# Side-chain changes in an antibody Fv against a Bacillus oxidoreductase

The target is a Bacillus oxidoreductase of the short-chain dehydrogenase/reductase family, and the sequence used may cover only one domain. The site spans a stretch of beta strands, the helices beside them and a few loop residues, mixing hydrophobic side chains with lysines and asparagines. All structures and outcomes here were computed rather than measured, so every statement about binding rests on a prediction.

Target sequence: MNKLKGKIALVTGASRGIGRSIALHLAQAGALVVVHYSKRKEEAESVVDQIKQDGGSAFAISADLSTFNGINKLYAMMVNLFKNI

Starting Fv: VH: EVQLQESGPSLVKPSQTLSLTCSVTGDSVTNIESSWIRKFPGNKLEYMGYIKSSGEIYYHPSLKSRISITRDTSKNQYYLQLNSVTTEDTATYYCASEILGVWGAGTTVTVSS VL: DIVLTQSPATLSVTPGDSVSLSCRASQSVSYNLHWYQQKSHESPRLLIKYADDLESGIPSRFSGSGSGTDFTLSINSVETEDFGMYFCQQTLSNTDTFGGGTKLEIK

Structure prediction before any mutation:
């Protein structure tokens, strides 16, 4: 049911494959899912759309985790989300 | 798709309480957060406060003595009350979700005798 | 409160021009700086989140850059639909603050 209600789940590389499946299942459990991607924006947005269609909450964010700036951006976003949940 | 819409009176007399409603469609108020933001004549924006998805509330310190933010999960609505208004409270009032970056269209409130 | 200072206050351009709008924070806001467009009688429209992440559905002529205290919104080849107000918002502190805005208007 909503075992993860009120929780935030970050799923890196969530635009396809194993990450996509994890993001969908965590959202089904009630989490607000952050769908992280590097290059596949449309695929990541498709994951977000599917989660919303299933009654969950999600949004996508891009970050290049191979760079320090990309990691810092993702961290800043997660801190902001914790402020609001 | 999440949408927010403000409603309430367009005219309030000084010393009265301003009461506004934010109606939410597309998600539950228990799953998202909401902020109240106002835009003064001259286009200055002021963040008034927010209610977290958990129900925990934060008020801007300058308004803390006169502001109340609440929600009704059965009606899927947020509420703003601002007590003891003056003409300086004349503004366009918005509800918004900071996480989603979605704002309502705003409702203009004039405080005048 | 963290003060956001936008410049210029007004930017007069011809469609097709490329422009940059500045937002400076009084202290570091890391990447927690967002850009909105607002036209008369409309709700604000999120353009850029977290300094440089283009919001879904926003044309690619918009881009953002910066971190810390200095941020830029760039518009390549301004179109007639782009005229209006642009403001920045920081969300690092518990008290969000907004810039004073830049009005983009036709020359």
């Amino acid at each position: 049911m909503n075992k993860l209600k009120g929780k935030i789940a970050l799923v890196t590389g969530a635009s396809r494959g194993i990450g996509r499946s994890i993001a969908l299942h965590l959202a089904q459990a009630g989490a607000l899912v952050v769908v992280h991607y590097s290059k596949r924006k449309e695929e990541a947005e498709s994951v977000v759309d599917q989660i919303k269609q299933d009654g969950g909450s999600a949004f996508a964010i891009s970050a290049d985790l191979s760079t320090f700036n990309g990691i810092n951006k993702l961290y800043a976003m997660m801190v902001n989300l914790f402020k609001n949940i | 798709e999440v949408q927010l819409q403000e409603s309430g009176p367009s005219l309030v007399k000084p010393s009265q309480t301003l009461s506004l409603t934010c109606s939410v469609t597309g998600d539950s108020v228990t799953n998202i957060e909401s902020s109240w933001i106002r835009k003064f004549p001259g286009n200055k924006l002021e963040y008034m406060g927010y209610i977290k998805s958990s129900g925990e509330i934060y008020y801007h310190p300058s308004l803390k003595s006169r502001i109340s933010i609440t929600r009704d999960t059965s009606k899927n609505q947020y509420y703003l009350q601002l007590n003891s208004v003056t003409t300086e409270d004349t503004a366009t009032y918005y509800c918004a979700s900071e996480i989603l970056g979605v704002w309502g269209a705003g409702t203009t409130v004039t405080v005048s005798s | 409160d963290i003060v956001l200072t936008q410049s210029p206050a007004t930017l007069s351009v011809t469609p097709g021009d490329s422009v940059s709008l500045s937002c400076r924070a009084s202290q570091s806001v890391s990447y927690n700086l967002h850009w909105y467009q607002q036209k008369s009688h409309e709700s604000p429209r999120l353009l850029i989140k977290y300094a440089d992440d283009l919001e879904s559905g926003i044309p690619s002529r918009f881009s953002g850059s910066g971190s810390g205290t200095d941020f830029t919104l760039s518009i390549n080849s301004v179109e007639t639909e782009d005229f209006g107000m642009y403001f920045c918002q920081q969300t690092l502190s518990n008290t969000d603050t907004f810039g004073g805005g830049t009005k983009l208007e036709i020359k």

Numbering is sequential along each chain and follows no antibody scheme. Binder residues are labelled VH or VL, and each round was compared with the working design, the best one up to that point.

In the starting model, VL CDR-L2 lay across target Ile61, Ser62, Lys73 and Met77, while CDR-L1 met the helix around target Ala76. CDR-L3, CDR-H2 and CDR-H3 gathered around target Lys83 and Asn84, and CDR-H1 reached target Lys5 and Ser57.

## Round 1: VL Ser56His and VL Leu92Ser

The calculation favored this pair, and both changes entered the working design. VL Ser56, in CDR-L2, had hydrogen-bonded to target Glu45. The longer histidine bonded to both Glu45 and Asp49 and rested against them, a reasonable fit for a hydrogen-bond donor facing acidic residues. VL position 92, in CDR-L3, only grazed target Lys83 as either leucine or serine.

Elsewhere, VL Asn32 gained a hydrogen bond to the target Ala76 backbone and contact with Asn80, while VH Glu98 lost its bonds to target Lys83 and Asn84. Since the changes came together, neither could be credited alone.

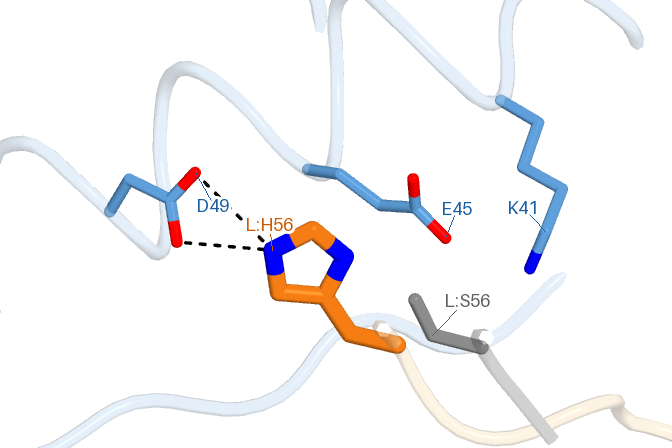
VL Ser56His is shown with target Lys41, Glu45 and Asp49, with the old side chain in gray, the new one in orange and target residues in blue. In every panel, a dashed line is a polar contact in that particular model; the description keeps to bonds found in a majority of the models.

## Round 2: VH Leu100His and VL Tyr50Met

These changes were disfavored and were not kept. VL Tyr50, in CDR-L2, had lain against target Ile61, Met77 and Asn80 and hydrogen-bonded to Asn80. Methionine touched only Ala76 and Met77, and the hydrogen bond disappeared. In CDR-H3, VH Leu100 had brushed target Leu32 and Ser57, whereas histidine found no stable partner.

VL Asn32 also lost its newly gained contacts, and VL Asp53 lost its salt bridge to target Lys73. Removing a ring that served both hydrophobic and polar neighbors was a plausible cause, although the VH change may have contributed.

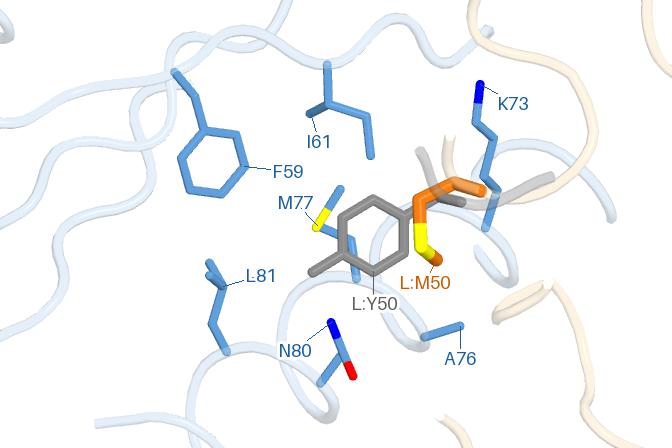
VL Tyr50Met is shown with target residues including Ile61, Ala76, Met77 and Asn80.

## Round 3: VL Tyr31His and VL Tyr50Val

The calculation strongly disfavored this combination, so both tyrosines stayed. In CDR-L1, VL His31 preserved the tyrosine's contacts with target Asn72 and Lys73 and added a hydrogen bond to Asn69. VL Val50 still met target Ile61 and Met77 and also touched Lys73, but it lost Asn80 entirely.

Valine is short and has no polar group to offer an amide. The loss of Asn80, shared with round 2, pointed toward VL position 50, though neither round isolated it.

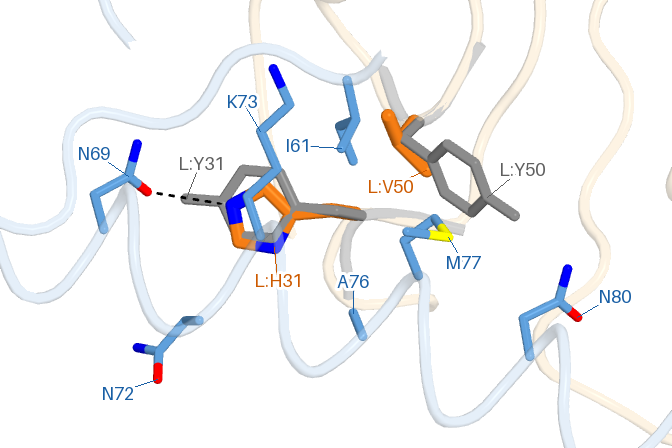
VL Tyr50Val and VL Tyr31His are shown with target residues including Ile61, Asn69, Asn72, Lys73, Met77 and Asn80.

## Round 4: VH Thr30Ser

The calculation was indifferent to this change, and threonine was retained. VH Thr30, in CDR-H1, had hydrogen-bonded to target Lys5 in the starting model, but in the working design it only skimmed Gly6. Serine made no lasting contact, and VL His56 stopped resting against target Asp49. The threonine methyl group apparently contributed little.

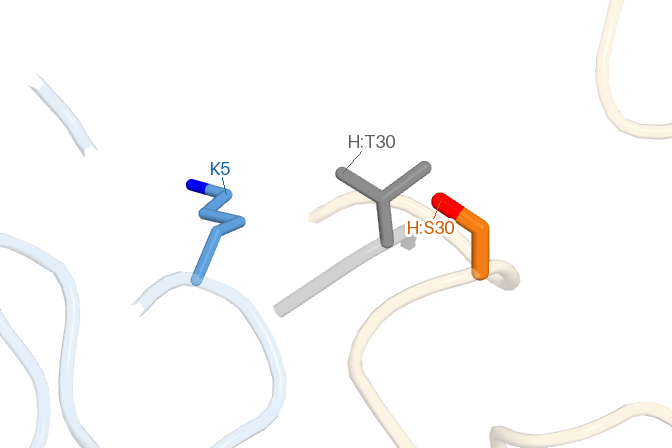
VH Thr30Ser is shown with target Lys5.

## Round 5: VH Thr30Arg

Arginine was neither favored nor disfavored, and it was not adopted. It gave up the threonine's faint contact with target Gly6 and engaged nothing else consistently. Farther away, VL Lys49 lost its hydrogen bond to the target Ala60 backbone, and VL His56 again eased away from Asp49. That a large, positive side chain was tolerated suggested open space around this position.

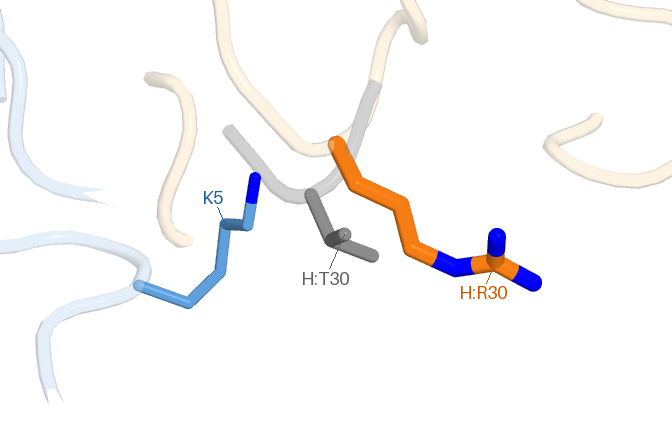
VH Thr30Arg is shown with target Lys5.

## Round 6: VL Asp53Pro and VL Asp96Tyr

This pair was heavily disfavored and discarded. VL Asp53, in CDR-L2, had sat against target Ile61 and Ser62, hydrogen-bonded to both the backbone and side chain of Ser62, and formed a salt bridge with Lys73. Proline offered none of that polar chemistry and merely grazed Ala60. In CDR-L3, VL Tyr96 traded the aspartate's salt bridge to target Lys83 for contact and a hydrogen bond with Asn84.

VL Thr91 gained a backbone hydrogen bond to target Asn80, but VH Ile99, VL Tyr31 and VL Asn32 each lost contacts. Both changes removed an acid paired with a target lysine, so either could have been costly.

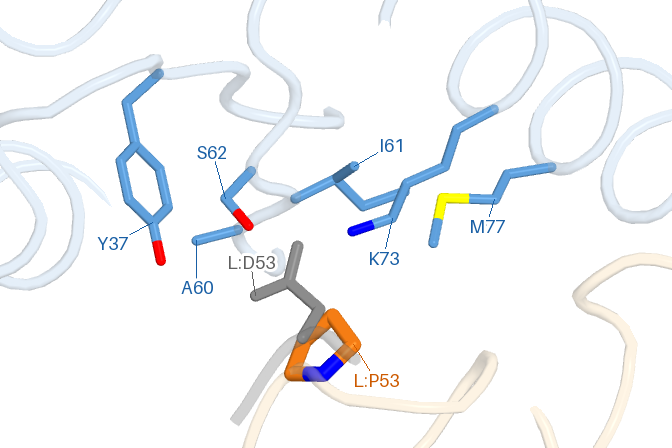
VL Asp53Pro is shown with target residues including Ala60, Ile61, Ser62 and Lys73.

## Round 7: VH Leu100Asn and VL Asn32Lys

The calculation disfavored these changes, leaving the working design as it was. VL Lys32, in CDR-L1, still lay against target Ala76 and Asn80 but lacked the asparagine's hydrogen bond to the Ala76 backbone. A short amide may suit that close approach to the helix better than a long, charged chain. VH Asn100 was as peripheral as leucine, just brushing target Ser57.

VH Glu98 gained hydrogen bonds to target Asn80 and Asn84. Against that, VH Asp27 lost its bond to target Ser57, VH Ile99 lost Leu81, and VL Asp53 lost its bond to the Ser62 backbone.

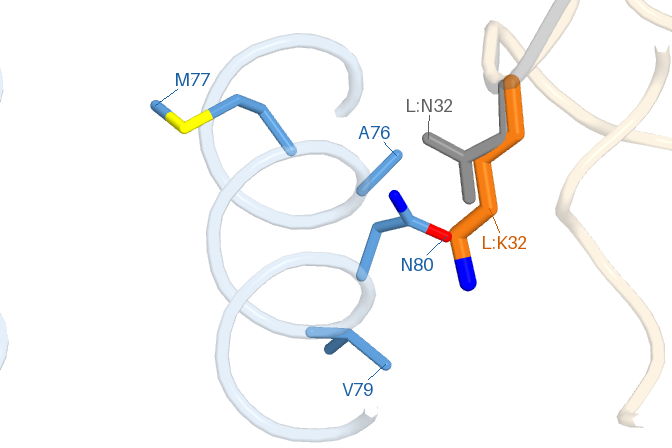
VL Asn32Lys is shown with target Ala76, Met77, Val79 and Asn80.

## Round 8: VL Asp53Tyr

On its own, this change was strongly disfavored, and aspartate stayed. Tyrosine leaned against target Ala60, abandoning the hydrogen bonds to Ser62 and the salt bridge to Lys73. VL Asn32 also lost its hold on target Ala76, and VL Lys49 its bond to the Ala60 backbone, while VH Lys52 gained contact with target Lys83.

This round isolated VL position 53. The likely lesson was that a compact carboxylate could satisfy Ser62 and Lys73 together, which a bulky, neutral ring could not.

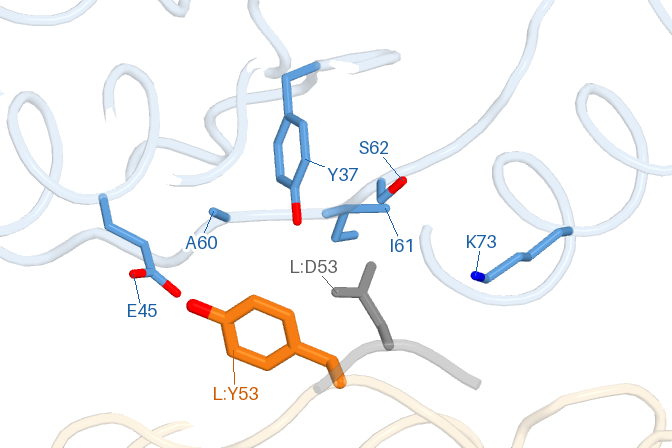
VL Asp53Tyr is shown with target residues including Ala60, Ile61, Ser62 and Lys73.

## Round 9: VH Thr30Asp

The calculation showed no real preference, so threonine remained. Aspartate replaced the marginal contact with target Gly6 with a salt bridge to Lys5. Charge pairs at an exposed edge compete with water and often add little, which would fit the similar results for serine, arginine and aspartate here.

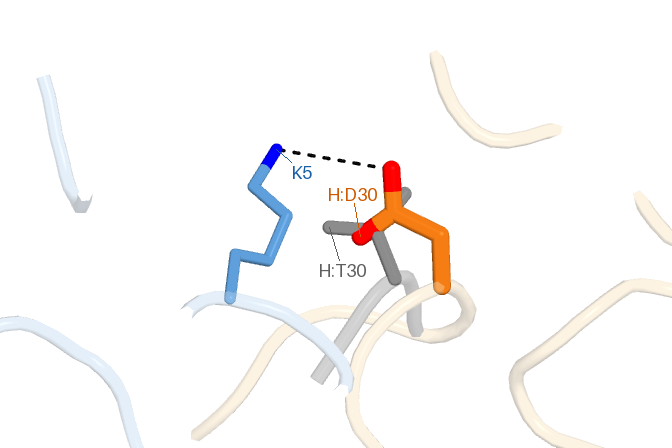
VH Thr30Asp is shown with target Lys5.

## Round 10: VL Lys49Tyr

Tyrosine was favored by the calculation and joined the working design. VL Lys49, a framework residue just before CDR-L2, had rested against target Phe59 and hydrogen-bonded to the Ala60 backbone. Tyrosine kept both interactions and extended its contact over Ala60. VH Lys52 also gained contact with target Lys83.

The ring probably covered this nonpolar strand surface better, while preserving the hydrogen bond without placing a charge there.

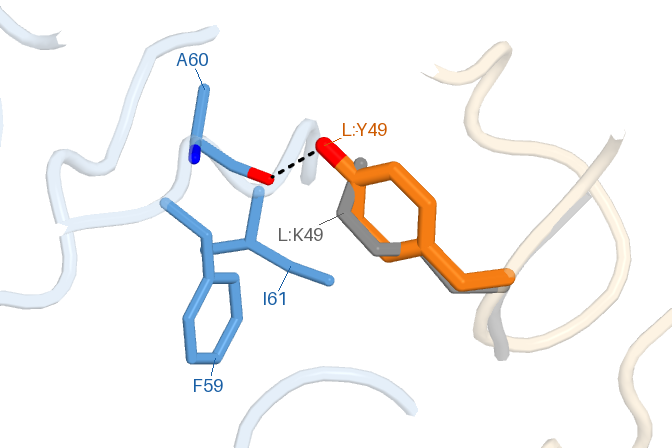
VL Lys49Tyr is shown with target Phe59, Ala60 and Ile61.

## Round 11: VL His56Ser

This reversion came out about even, and histidine was carried forward. Serine lost the histidine's interactions with target Glu45 and Asp49 and formed no persistent replacement. VH Lys52 also lost its contact with target Lys83.

The acidic patch therefore seemed to matter little in this background. That cast doubt on histidine as the source of the round 1 gain, without proving that VL Ser92 was responsible.

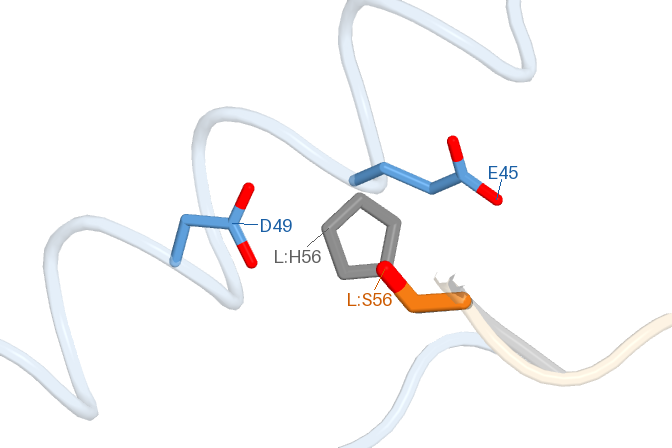
VL His56Ser is shown with target Glu45 and Asp49.

## Round 12: VH Ser53Ile and VH Ile99Met

The calculation favored the pair, and both were kept. In CDR-H2, VH Ser53 had only skimmed target Asn84 and Ile85. Isoleucine settled against Gly6 and Ile85, and its backbone hydrogen-bonded to that of Asn84. Neighboring VH Ser54 gained a backbone-to-backbone bond with target Ile85, although VH Lys52 lost its bond to the Lys83 backbone.

In CDR-H3, VH Met99 retained the isoleucine's contacts with target Leu32 and Asn84, and reached Ile8 instead of Leu81. Better hydrophobic fit and backbone pairing could both have helped, but the two changes were not separated.

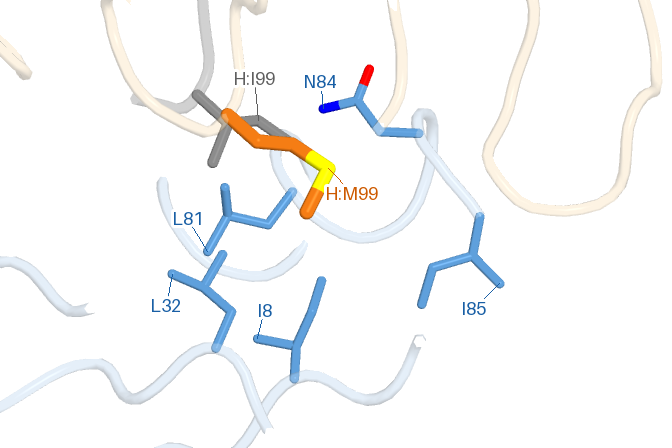
VH Ile99Met is shown with target Ile8, Leu32, Leu81, Asn84 and Ile85.

## Round 13: VH Leu100Arg

This change was favored and became part of the working design. Where leucine had made only glancing contact with target Leu32 and Ser57, arginine hydrogen-bonded to Ser57. VH Asp27 lost a salt bridge to target Lys5.

Reach may have mattered more than polarity alone, since the shorter histidine and asparagine had not formed this bond, though both had been tested alongside other changes.

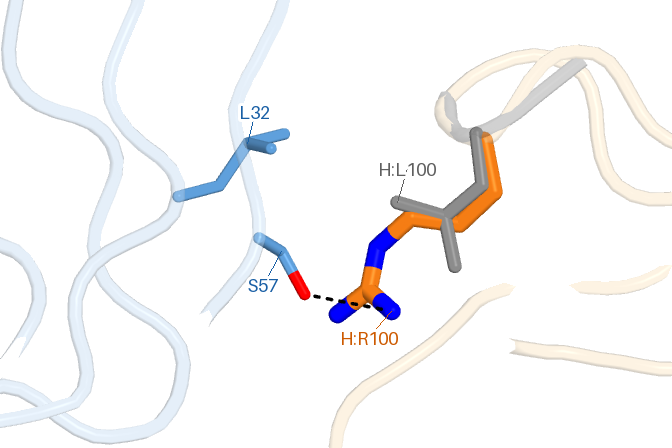
VH Leu100Arg is shown with target Leu32 and Ser57.

## Round 14: VH Tyr50Pro and VL Asp53Tyr

These changes were strongly disfavored, and neither was retained. In CDR-H2, VH Tyr50 had hydrogen-bonded to the target Lys83 backbone, whereas proline had no dependable contact. This time VL Tyr53 bonded to the target Ser62 backbone and lay against Ser62, Lys73 and Met77, but it still lacked the aspartate's salt bridge and its bond to the serine side chain.

VH Asp27, Lys52 and Met99 gained contacts, while VH Asn31 lost target Lys5 and VL Asn32 lost Ala76. Because VL Asp53Tyr had already fared badly alone, the proline's share was unclear.

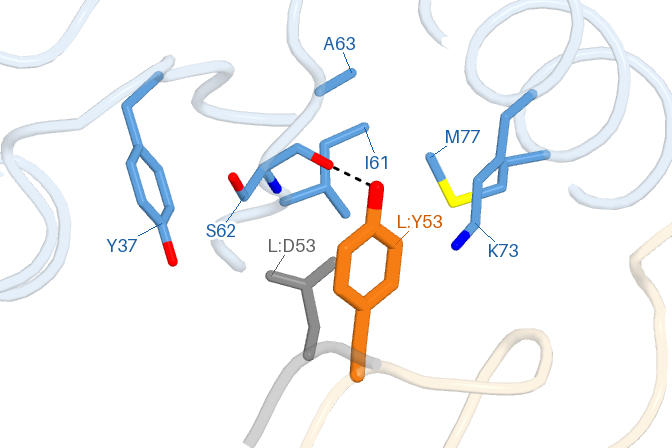
VL Asp53Tyr is shown with target residues including Ile61, Ser62, Lys73 and Met77.

## Round 15: VL Asn32Arg and VL Tyr50Arg

The calculation strongly disfavored the two arginines, and they were dropped. VL Asn32 had engaged target Ala76 and Asn80, and VL Tyr50 had spanned Phe59, Ile61, Met77 and Asn80. The variant could not be placed reliably on the target, so there were no new contacts to interpret. Long, positive side chains may fit poorly on a partly hydrophobic surface flanked by target Lys73 and Lys83.

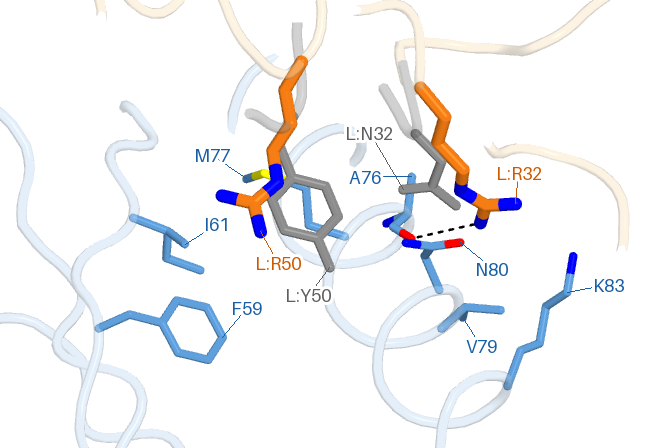
VL Tyr50Arg and VL Asn32Arg are shown with target residues including Phe59, Ile61, Ala76, Met77, Asn80 and Lys83.

## The resulting design

The best design overall was the one from round 13, carrying VH Ser53Ile, Ile99Met and Leu100Arg with VL Lys49Tyr, Ser56His and Leu92Ser. It was strongly favored over the start, and its interface was predicted with confidence.

Final Fv: VH: EVQLQESGPSLVKPSQTLSLTCSVTGDSVTNIESSWIRKFPGNKLEYMGYIKISGEIYYHPSLKSRISITRDTSKNQYYLQLNSVTTEDTATYYCASEMRGVWGAGTTVTVSS VL: DIVLTQSPATLSVTPGDSVSLSCRASQSVSYNLHWYQQKSHESPRLLIYYADDLEHGIPSRFSGSGSGTDFTLSINSVETEDFGMYFCQQTSSNTDTFGGGTKLEIK

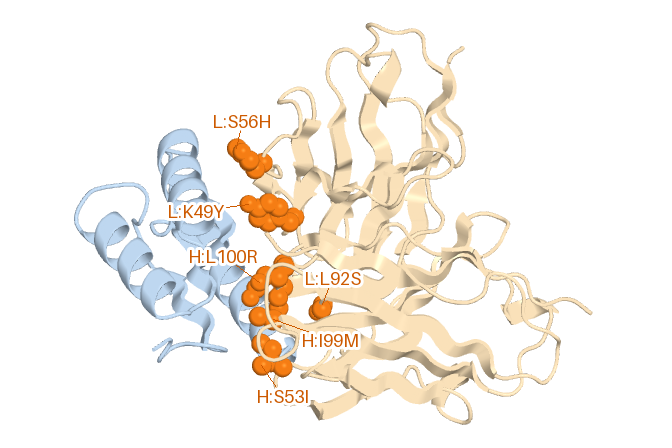
The whole final complex is shown with the target in pale blue, the binder in pale orange and side chains that differ from the start as orange spheres.

## What this target wants from a binder

The predictions favored a small acid at VL 53, pairing with target Ser62 and Lys73, and tyrosine at VL 49, covering Phe59 and Ala60. Single changes supported both, as they did arginine at VH 100, which reached target Ser57.

Paired changes gave less direct support to tyrosine at VL 50, spanning target Ile61, Met77 and Asn80, and asparagine at VL 32, against Ala76. The same held for the hydrophobic VH Ile53 and Met99, which together covered target Ile8, Leu32 and Ile85. In the final model, VL Asp96 and VH Glu98 paired with target Lys83 and VL Asp52 with Lys73, although their individual contributions were not tested.

The predictions argued against replacing VL Asp53 with a bulky neutral residue and, more tentatively, against removing the VL 50 ring or putting a long positive side chain at VL 32. Edge contacts from VH 30 to target Lys5, or from VL 56 to Glu45 and Asp49, made little predicted difference.